# A minibinder against prefoldin subunit alpha

The starting design was a helical minibinder of 68 residues, modelled against prefoldin subunit alpha from Sulfuracidifex.

Target sequence: MADQNREMQVSLEDLLAQADYLKRYIDMLQKSIADLTDSLASIESAKQFLDNINEKGDQLITVDRKGFLLIKGEVKDNSKVTLNIGLGYYAEVSPDHAKKFLDSRKDEVNKALQGMIAERDKAATAYYQIAEILERAQAEQPR

Starting binder: MFVFKPLKNIFSESDDPEDQEKAKKIEKGLKKAEKKMEELDNEDNPIKRFEIFLELNDIFEYMEEVVQ

Predicted complex (target, then binder):
Amino acid sequence: MADQNREMQVSLEDLLAQADYLKRYIDMLQKSIADLTDSLASIESAKQFLDNINEKGDQLITVDRKGFLLIKGEVKDNSKVTLNIGLGYYAEVSPDHAKKFLDSRKDEVNKALQGMIAERDKAATAYYQIAEILERAQAEQPR
Amino acid sequence: MFVFKPLKNIFSESDDPEDQEKAKKIEKGLKKAEKKMEELDNEDNPIKRFEIFLELNDIFEYMEEVVQ
């Protein structure tokens, strides 16, 4: 019985390689999840601004992505906005069309986010199953 | 990826033959991506799922290069 576990040394190397491969997959999915989460926050911020675009008076406008610097500003022309549609491209549209685009984009991002979380959890389950096998094999060795 | 659909529409409405070619390449890339997503849905092996995911990323990178 103990000799059979020691003869599995080659398959332990294979399991270590699979665990490493799965860890790289999990890391890539985590980065994608973080990027999609940031996109969701940006979409909500843009929608909130569009909801208030017709309000009179000064608004605080963020200069940077994190909001470290704000300026007071007034929207002079609220009949059109310039919408970032991706990959360096922009479109001039009405605020109502921008809201519809952002709602559709939000739904797409949410679906992608749910899928990547489920994929990460699936990869993590496989990773921990391999880790458990490796721990059992190590516990059966005298050192 | 839905970001490429609006861009495809912009290119396909352009009079520039180069933009028309970009629209065709993006449409082809989107169809390949859909096929790979179906393969992913039918694959249960997590290692093979990662390989399909990397192929999907390659298709998206190609379409980004087409867009410039």

The binder sat across two patches of the target. Near the start of its helix 3, I47, F50 and F53 covered a helical face bearing target Y21, L22, Y25 and M28, while R49 formed a salt bridge with target E119. Helix 1 and the far end of helix 3 gathered around the target's strands and loop from I85 to Y89, and binder F2 reached target E108.

All structures and outcomes here were computed, with each verdict resting on a model's assessment of the predicted interface and none on a measurement. Each step mutated the parent, meaning the best design up to that point, and was compared with it.

## Helix 3 and the target's helical face

Step 1, F50E/E64L/V67A, made predicted binding much weaker. Binder F50 had rested against target Y21, R24, Y25 and M28, while E64 and V67 had met target L87. The variant could not be placed reliably, so its contacts are unknown. A charge in place of the ring at 50 is a plausible cause, though all three mutations came together.

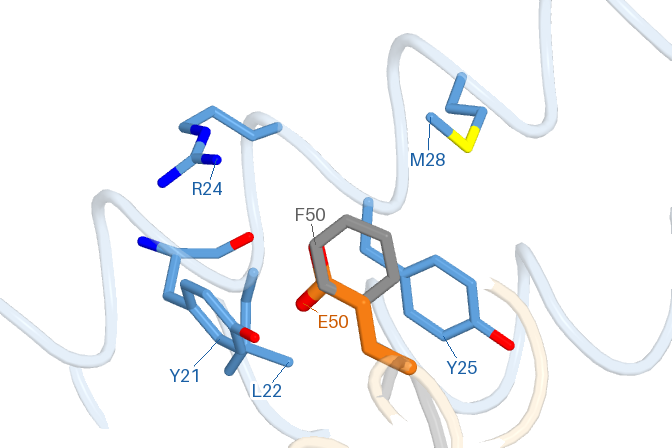
F50E laid onto the parent's pose, with the old side chain in gray, the new one in orange and target Y21, L22, R24, Y25 and M28 in blue. Dashes in these pictures mark polar contacts in a single prediction; only those that persist from model to model count as bonds in the text.

Step 2 combined V3I/R49L/E51K and gave a far poorer predicted binder. In the parent, V3 lay against target G86, R49 paired with target E119, and E51 touched target Y21. No dependable binding mode emerged for the variant. Leucine cannot keep the salt bridge, and lysine reverses the charge at 51, so either may have contributed.

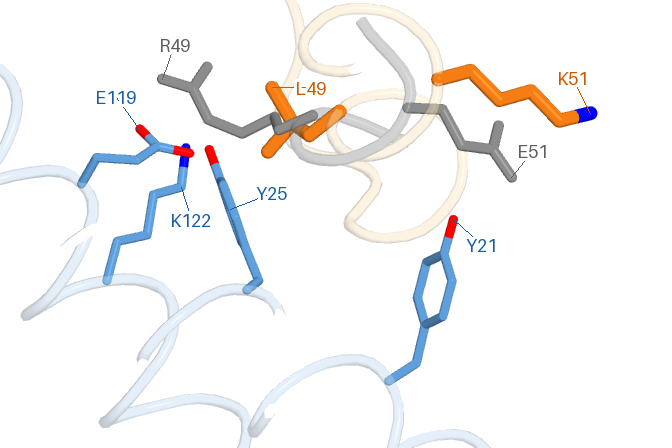
R49L and E51K laid onto the parent's pose, beside target Y21, Y25, E119 and K122.

In step 3, P6I/F50Y/F53Q was expected to enhance affinity, and the variant became the parent. In helix 1, I6 settled against target F101, which proline had only grazed, and F2 and V3 gained contacts with target F101 and I85, respectively. Y50 kept the old ring's neighbours, while Q53 held target Y25 and M28 but gave up L29 and M116. A better seated helix 1 may explain the gain, but no mutation was isolated.

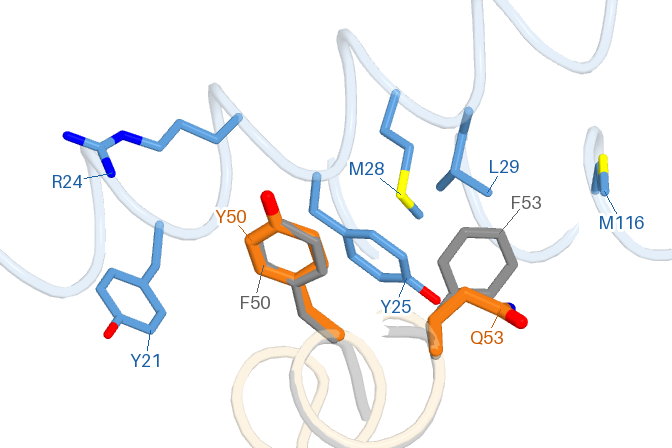
F50Y and F53Q among target Y21, R24, Y25, M28, L29 and M116.

Step 4 made the single mutation Y50E, which was predicted to be very damaging. Without the ring that had lain among target Y21, R24, Y25 and M28, the binder had no reliable placement. This largely aromatic and nonpolar patch probably offers too little to repay stripping water from a carboxylate. Glutamate at 50 could therefore have been enough to account for step 1.

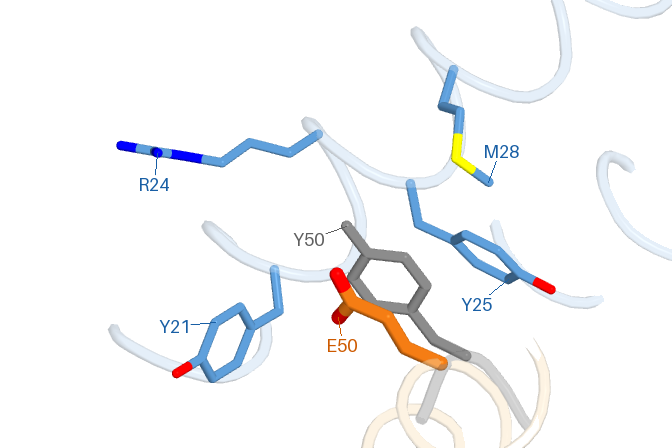
Y50E with target Y21, R24, Y25 and M28.

Predicted binding was weaker with F11L/I47A/Y50F in step 5. Binder L11 lost the contact F11 had made with target Y89, and A47 reached only target Y21, where isoleucine had also met Q18 and L22. F50 kept the tyrosine's partners, but the binder shifted as a whole. The smaller side chains at 11 and 47 may have left it less well supported on both patches.

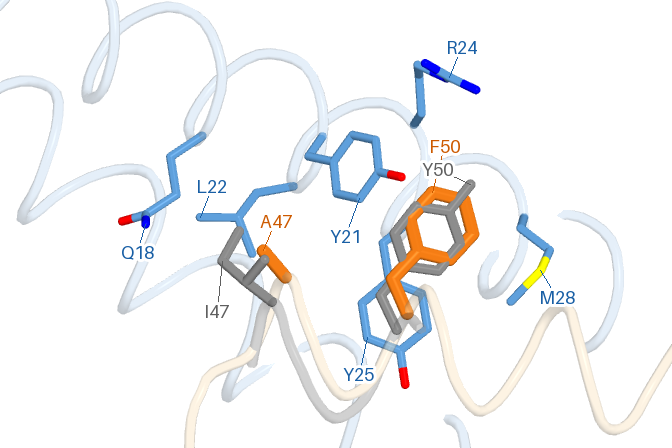
Y50F and I47A against target Q18, Y21, L22, R24, Y25 and M28.

Step 6, P46I, produced a much better predicted binder and was carried forward. Proline, near the start of helix 3, had only brushed target L22, Y25 and A126. Isoleucine made full contact with target L22, Y25, K122 and A123. Its branched hydrocarbon probably filled a gap between these two helical stretches, outweighing the loss of close packing between binder R49 and target E119.

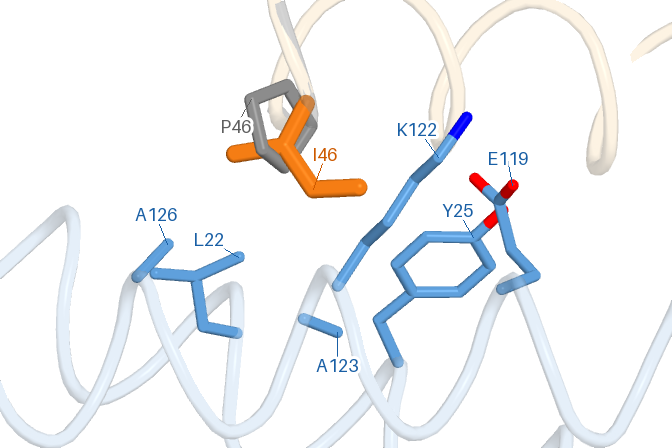
P46I among target L22, Y25, E119, K122, A123 and A126.

## The binder's ends and the body of helix 3

Step 7 introduced V3K/K28A, which was expected to reduce affinity. Binder V3 had lain along target I85, G86 and L87, whereas lysine kept only L87. The backbone hydrogen bond from binder V67 to target Y89 also disappeared. Binder position 28, in helix 2, had no lasting contact before or after, which makes the loss of the compact, nonpolar valine the likelier cause.

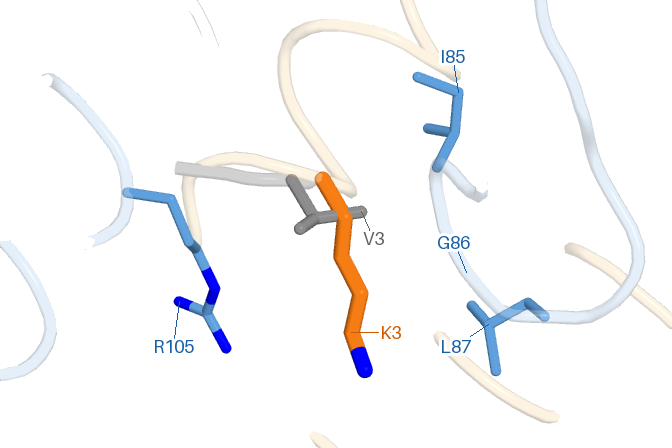
V3K beside target I85, G86, L87 and R105.

F2N/V67W, in step 8, was predicted to be harmful. The parent's F2 spread over target F101, S104, R105 and E108 and made a backbone hydrogen bond to E108. The small, polar asparagine touched only E108 and lacked that bond. W67 still met target L87 and Y89 but lost the backbone hydrogen bond to Y89. Both ends of the binder gave something up, so the cost cannot be assigned to one.

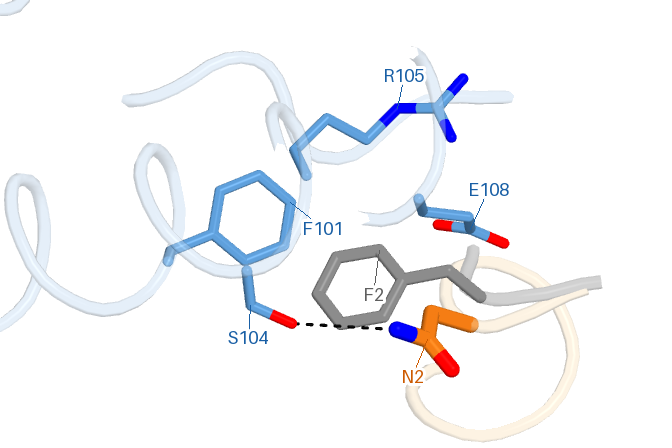
F2N with target F101, S104, R105 and E108.

Step 9 restored two starting residues through I46P/Y50F, and predicted binding became much weaker. Proline only skimmed target L22, Y25, A123 and A126, losing the fuller contact of isoleucine, while F50 had the same neighbours as Y50. Since step 6 had isolated a large effect at position 46, the proline probably accounted for most of the decline.

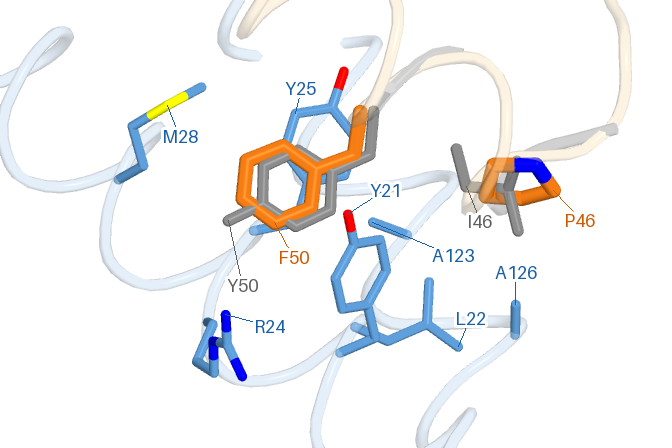
Y50F and I46P near target Y21, L22, R24, Y25, M28, A123 and A126.

With F4L/V67Y, step 10 yielded a far poorer predicted binder. Binder L4 touched target L87, as phenylalanine had. Y67 kept target L87 and the backbone hydrogen bond to Y89 but no longer nestled against Y89, and binder E64 came away from target L87. A bulky ring may fit badly at this end of helix 3, although these modest changes do not fully explain so large a drop.

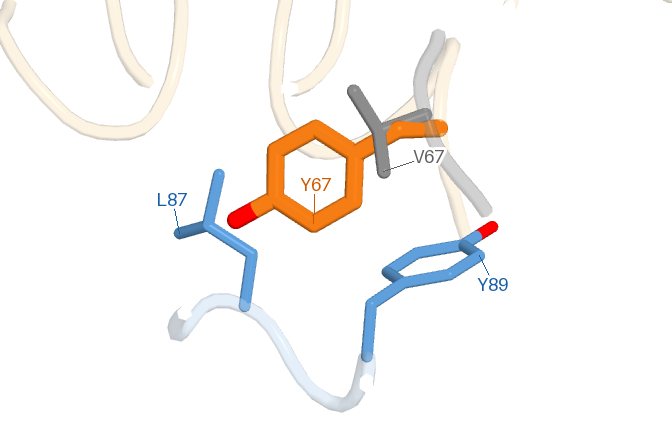
V67Y next to target L87 and Y89.

Step 11 changed only L54F and was expected to reduce affinity sharply. The leucine, midway along helix 3, had made glancing contact with target Y21 and M28, and phenylalanine made no persistent contact at all. The contacts say little about the size of the effect. One possibility is that the larger ring disturbed the binder's own packing.

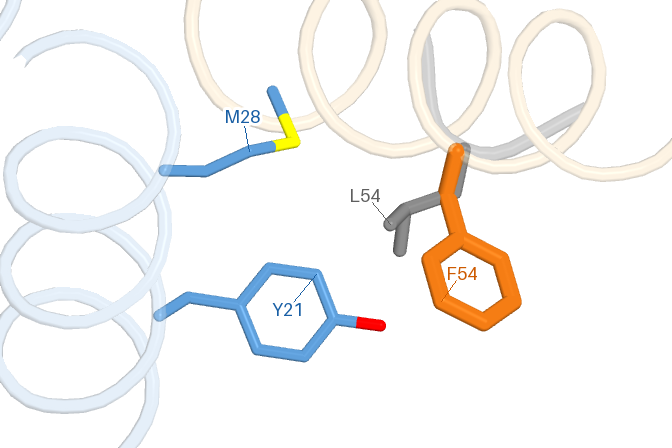
L54F near target Y21 and M28.

## Around target Y25 and L87

In step 12, Q53H/E64H was predicted to be tolerated, without a gain, so the parent stayed. Binder Q53 had leaned on target Y25; histidine kept that contact, added a hydrogen bond to it and reached target M28. H64 met target L87 much as glutamate had. The extra contacts brought no net benefit, unless the two mutations offset each other.

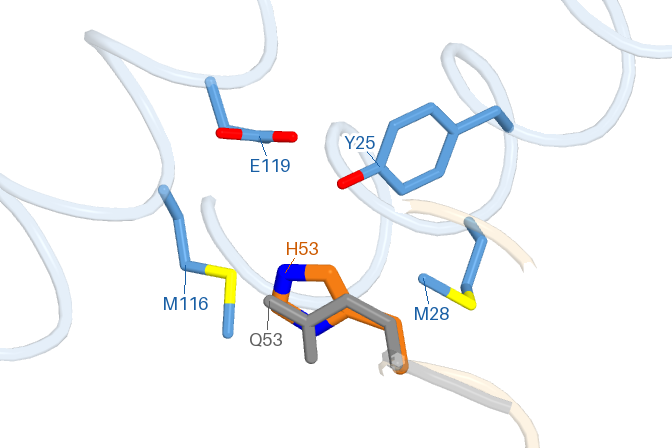
Q53H with target Y25, M28, M116 and E119.

Step 13, F4E, left predicted binding about the same and was not kept. Both side chains lay against target L87. An aromatic ring and a carboxylate serving equally suggests that binder position 4 is partly exposed to water, in contrast to position 50. It also shifts suspicion for step 10 toward V67Y, though leucine at 4 had not been tested alone.

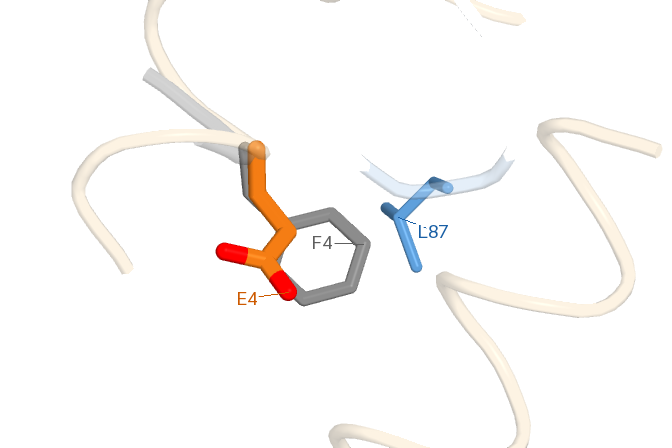
F4E beside target L87.

F4L/I46Y/L54F, in step 14, was predicted to be highly damaging. Binder L4 stayed on target L87, and Y46 kept the isoleucine's partners while adding target A126. However, neighbouring I47 lost target L22, and F54 again made no lasting contact. L54F had been very costly alone, so this result says little about whether tyrosine suits position 46.

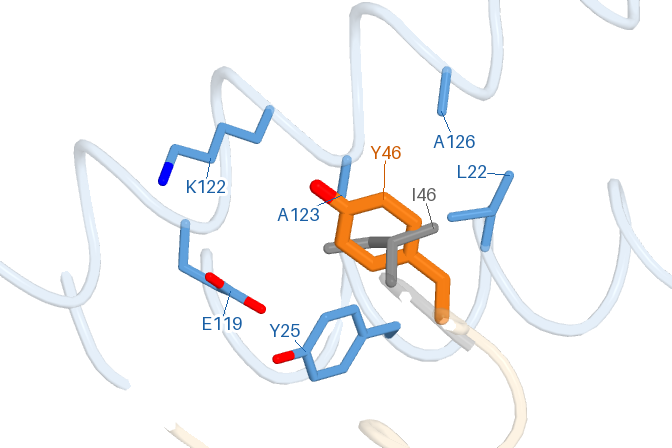
I46Y among target L22, Y25, E119, K122, A123 and A126.

## Around target Y21 and E108

Step 15 paired K35E/I47F, and predicted binding was stronger, making this variant the parent. Binder F47 met target Q18, Y21 and L22, just as isoleucine had, while position 35 in helix 2 had no stable contact in either form. The broader ring may cover that surface more fully, particularly the aromatic Y21. A contribution from the charge reversal at 35 cannot be excluded.

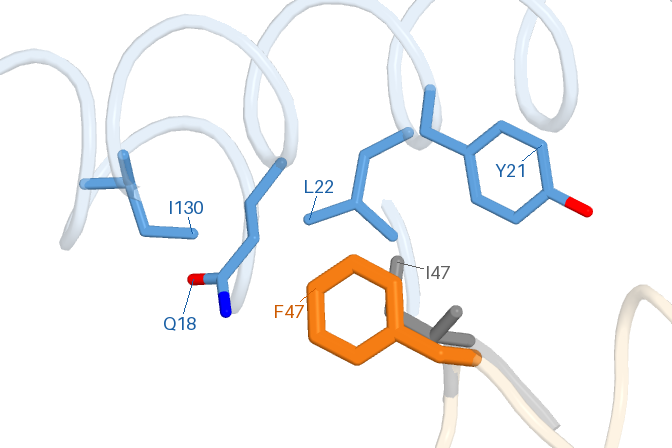
I47F with target Q18, Y21, L22 and I130.

Step 16, F2H/K22S/E51D, was predicted to be harmless but no improvement, and the parent was retained. Binder H2 only grazed target E108, giving up the broad contact of F2, and M1 lost its backbone hydrogen bond to that residue. Binder L7 left target L87, while F11 and position 22 no longer reached target Y89. D51 gained a hydrogen bond to target Y21, which E51 had scarcely touched. That bond may have offset the losses, but the contacts do not clearly explain the even result.

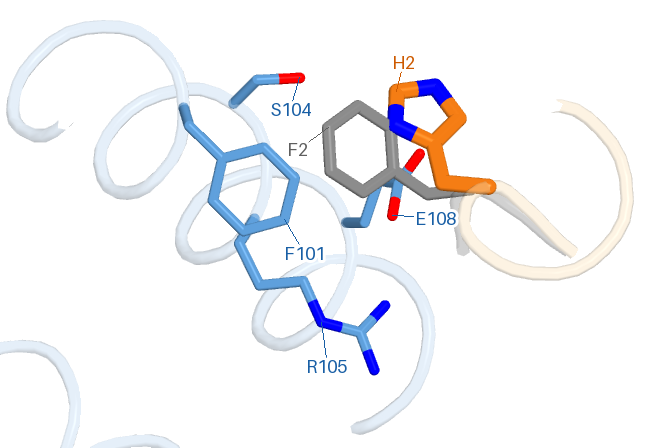
F2H beside target F101, S104, R105 and E108.

## The whole interface

The best design came from step 15 and carried P6I/K35E/P46I/I47F/F50Y/F53Q. It was a far better predicted binder than the starting design, and its interface was modelled with confidence.

Final binder: MFVFKILKNIFSESDDPEDQEKAKKIEKGLKKAEEKMEELDNEDNIFKRYEIQLELNDIFEYMEEVVQ

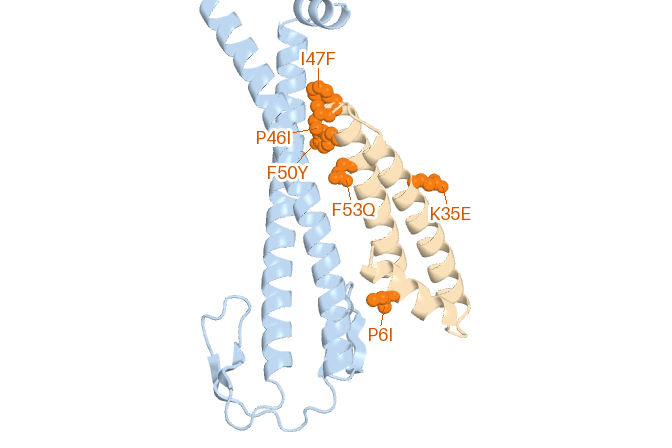
The final complex, with the target in pale blue, the binder in pale orange and the side chains that differ from the start as orange spheres.

The predictions favored a nonpolar and aromatic cluster at the start of binder helix 3. The clearest gain came from isoleucine at 46, bridging target L22 and Y25 to K122 and A123. Position 50 favored an aromatic ring against target Y21, R24, Y25 and M28, although tyrosine and phenylalanine were never compared alone. Position 47 appeared to prefer a large hydrophobic side chain. Beside this cluster, the best design kept the salt bridge from R49 to target E119, and position 53 accepted glutamine or histidine.

At the other patch, the favored designs had valine at 3 along target I85 to L87, isoleucine at 6 on target F101, and valine at 67 with its backbone bonded to target Y89. These preferences all rest on combined mutations. Binder F2 made broad contact but was replaceable by histidine in one combination, and position 4 accepted glutamate.

The predictions argued most directly against glutamate at 50, proline at 46 and phenylalanine in place of leucine at 54. With less certainty, they also disfavored lysine at 3, alanine at 47 and bulky aromatic residues at 67.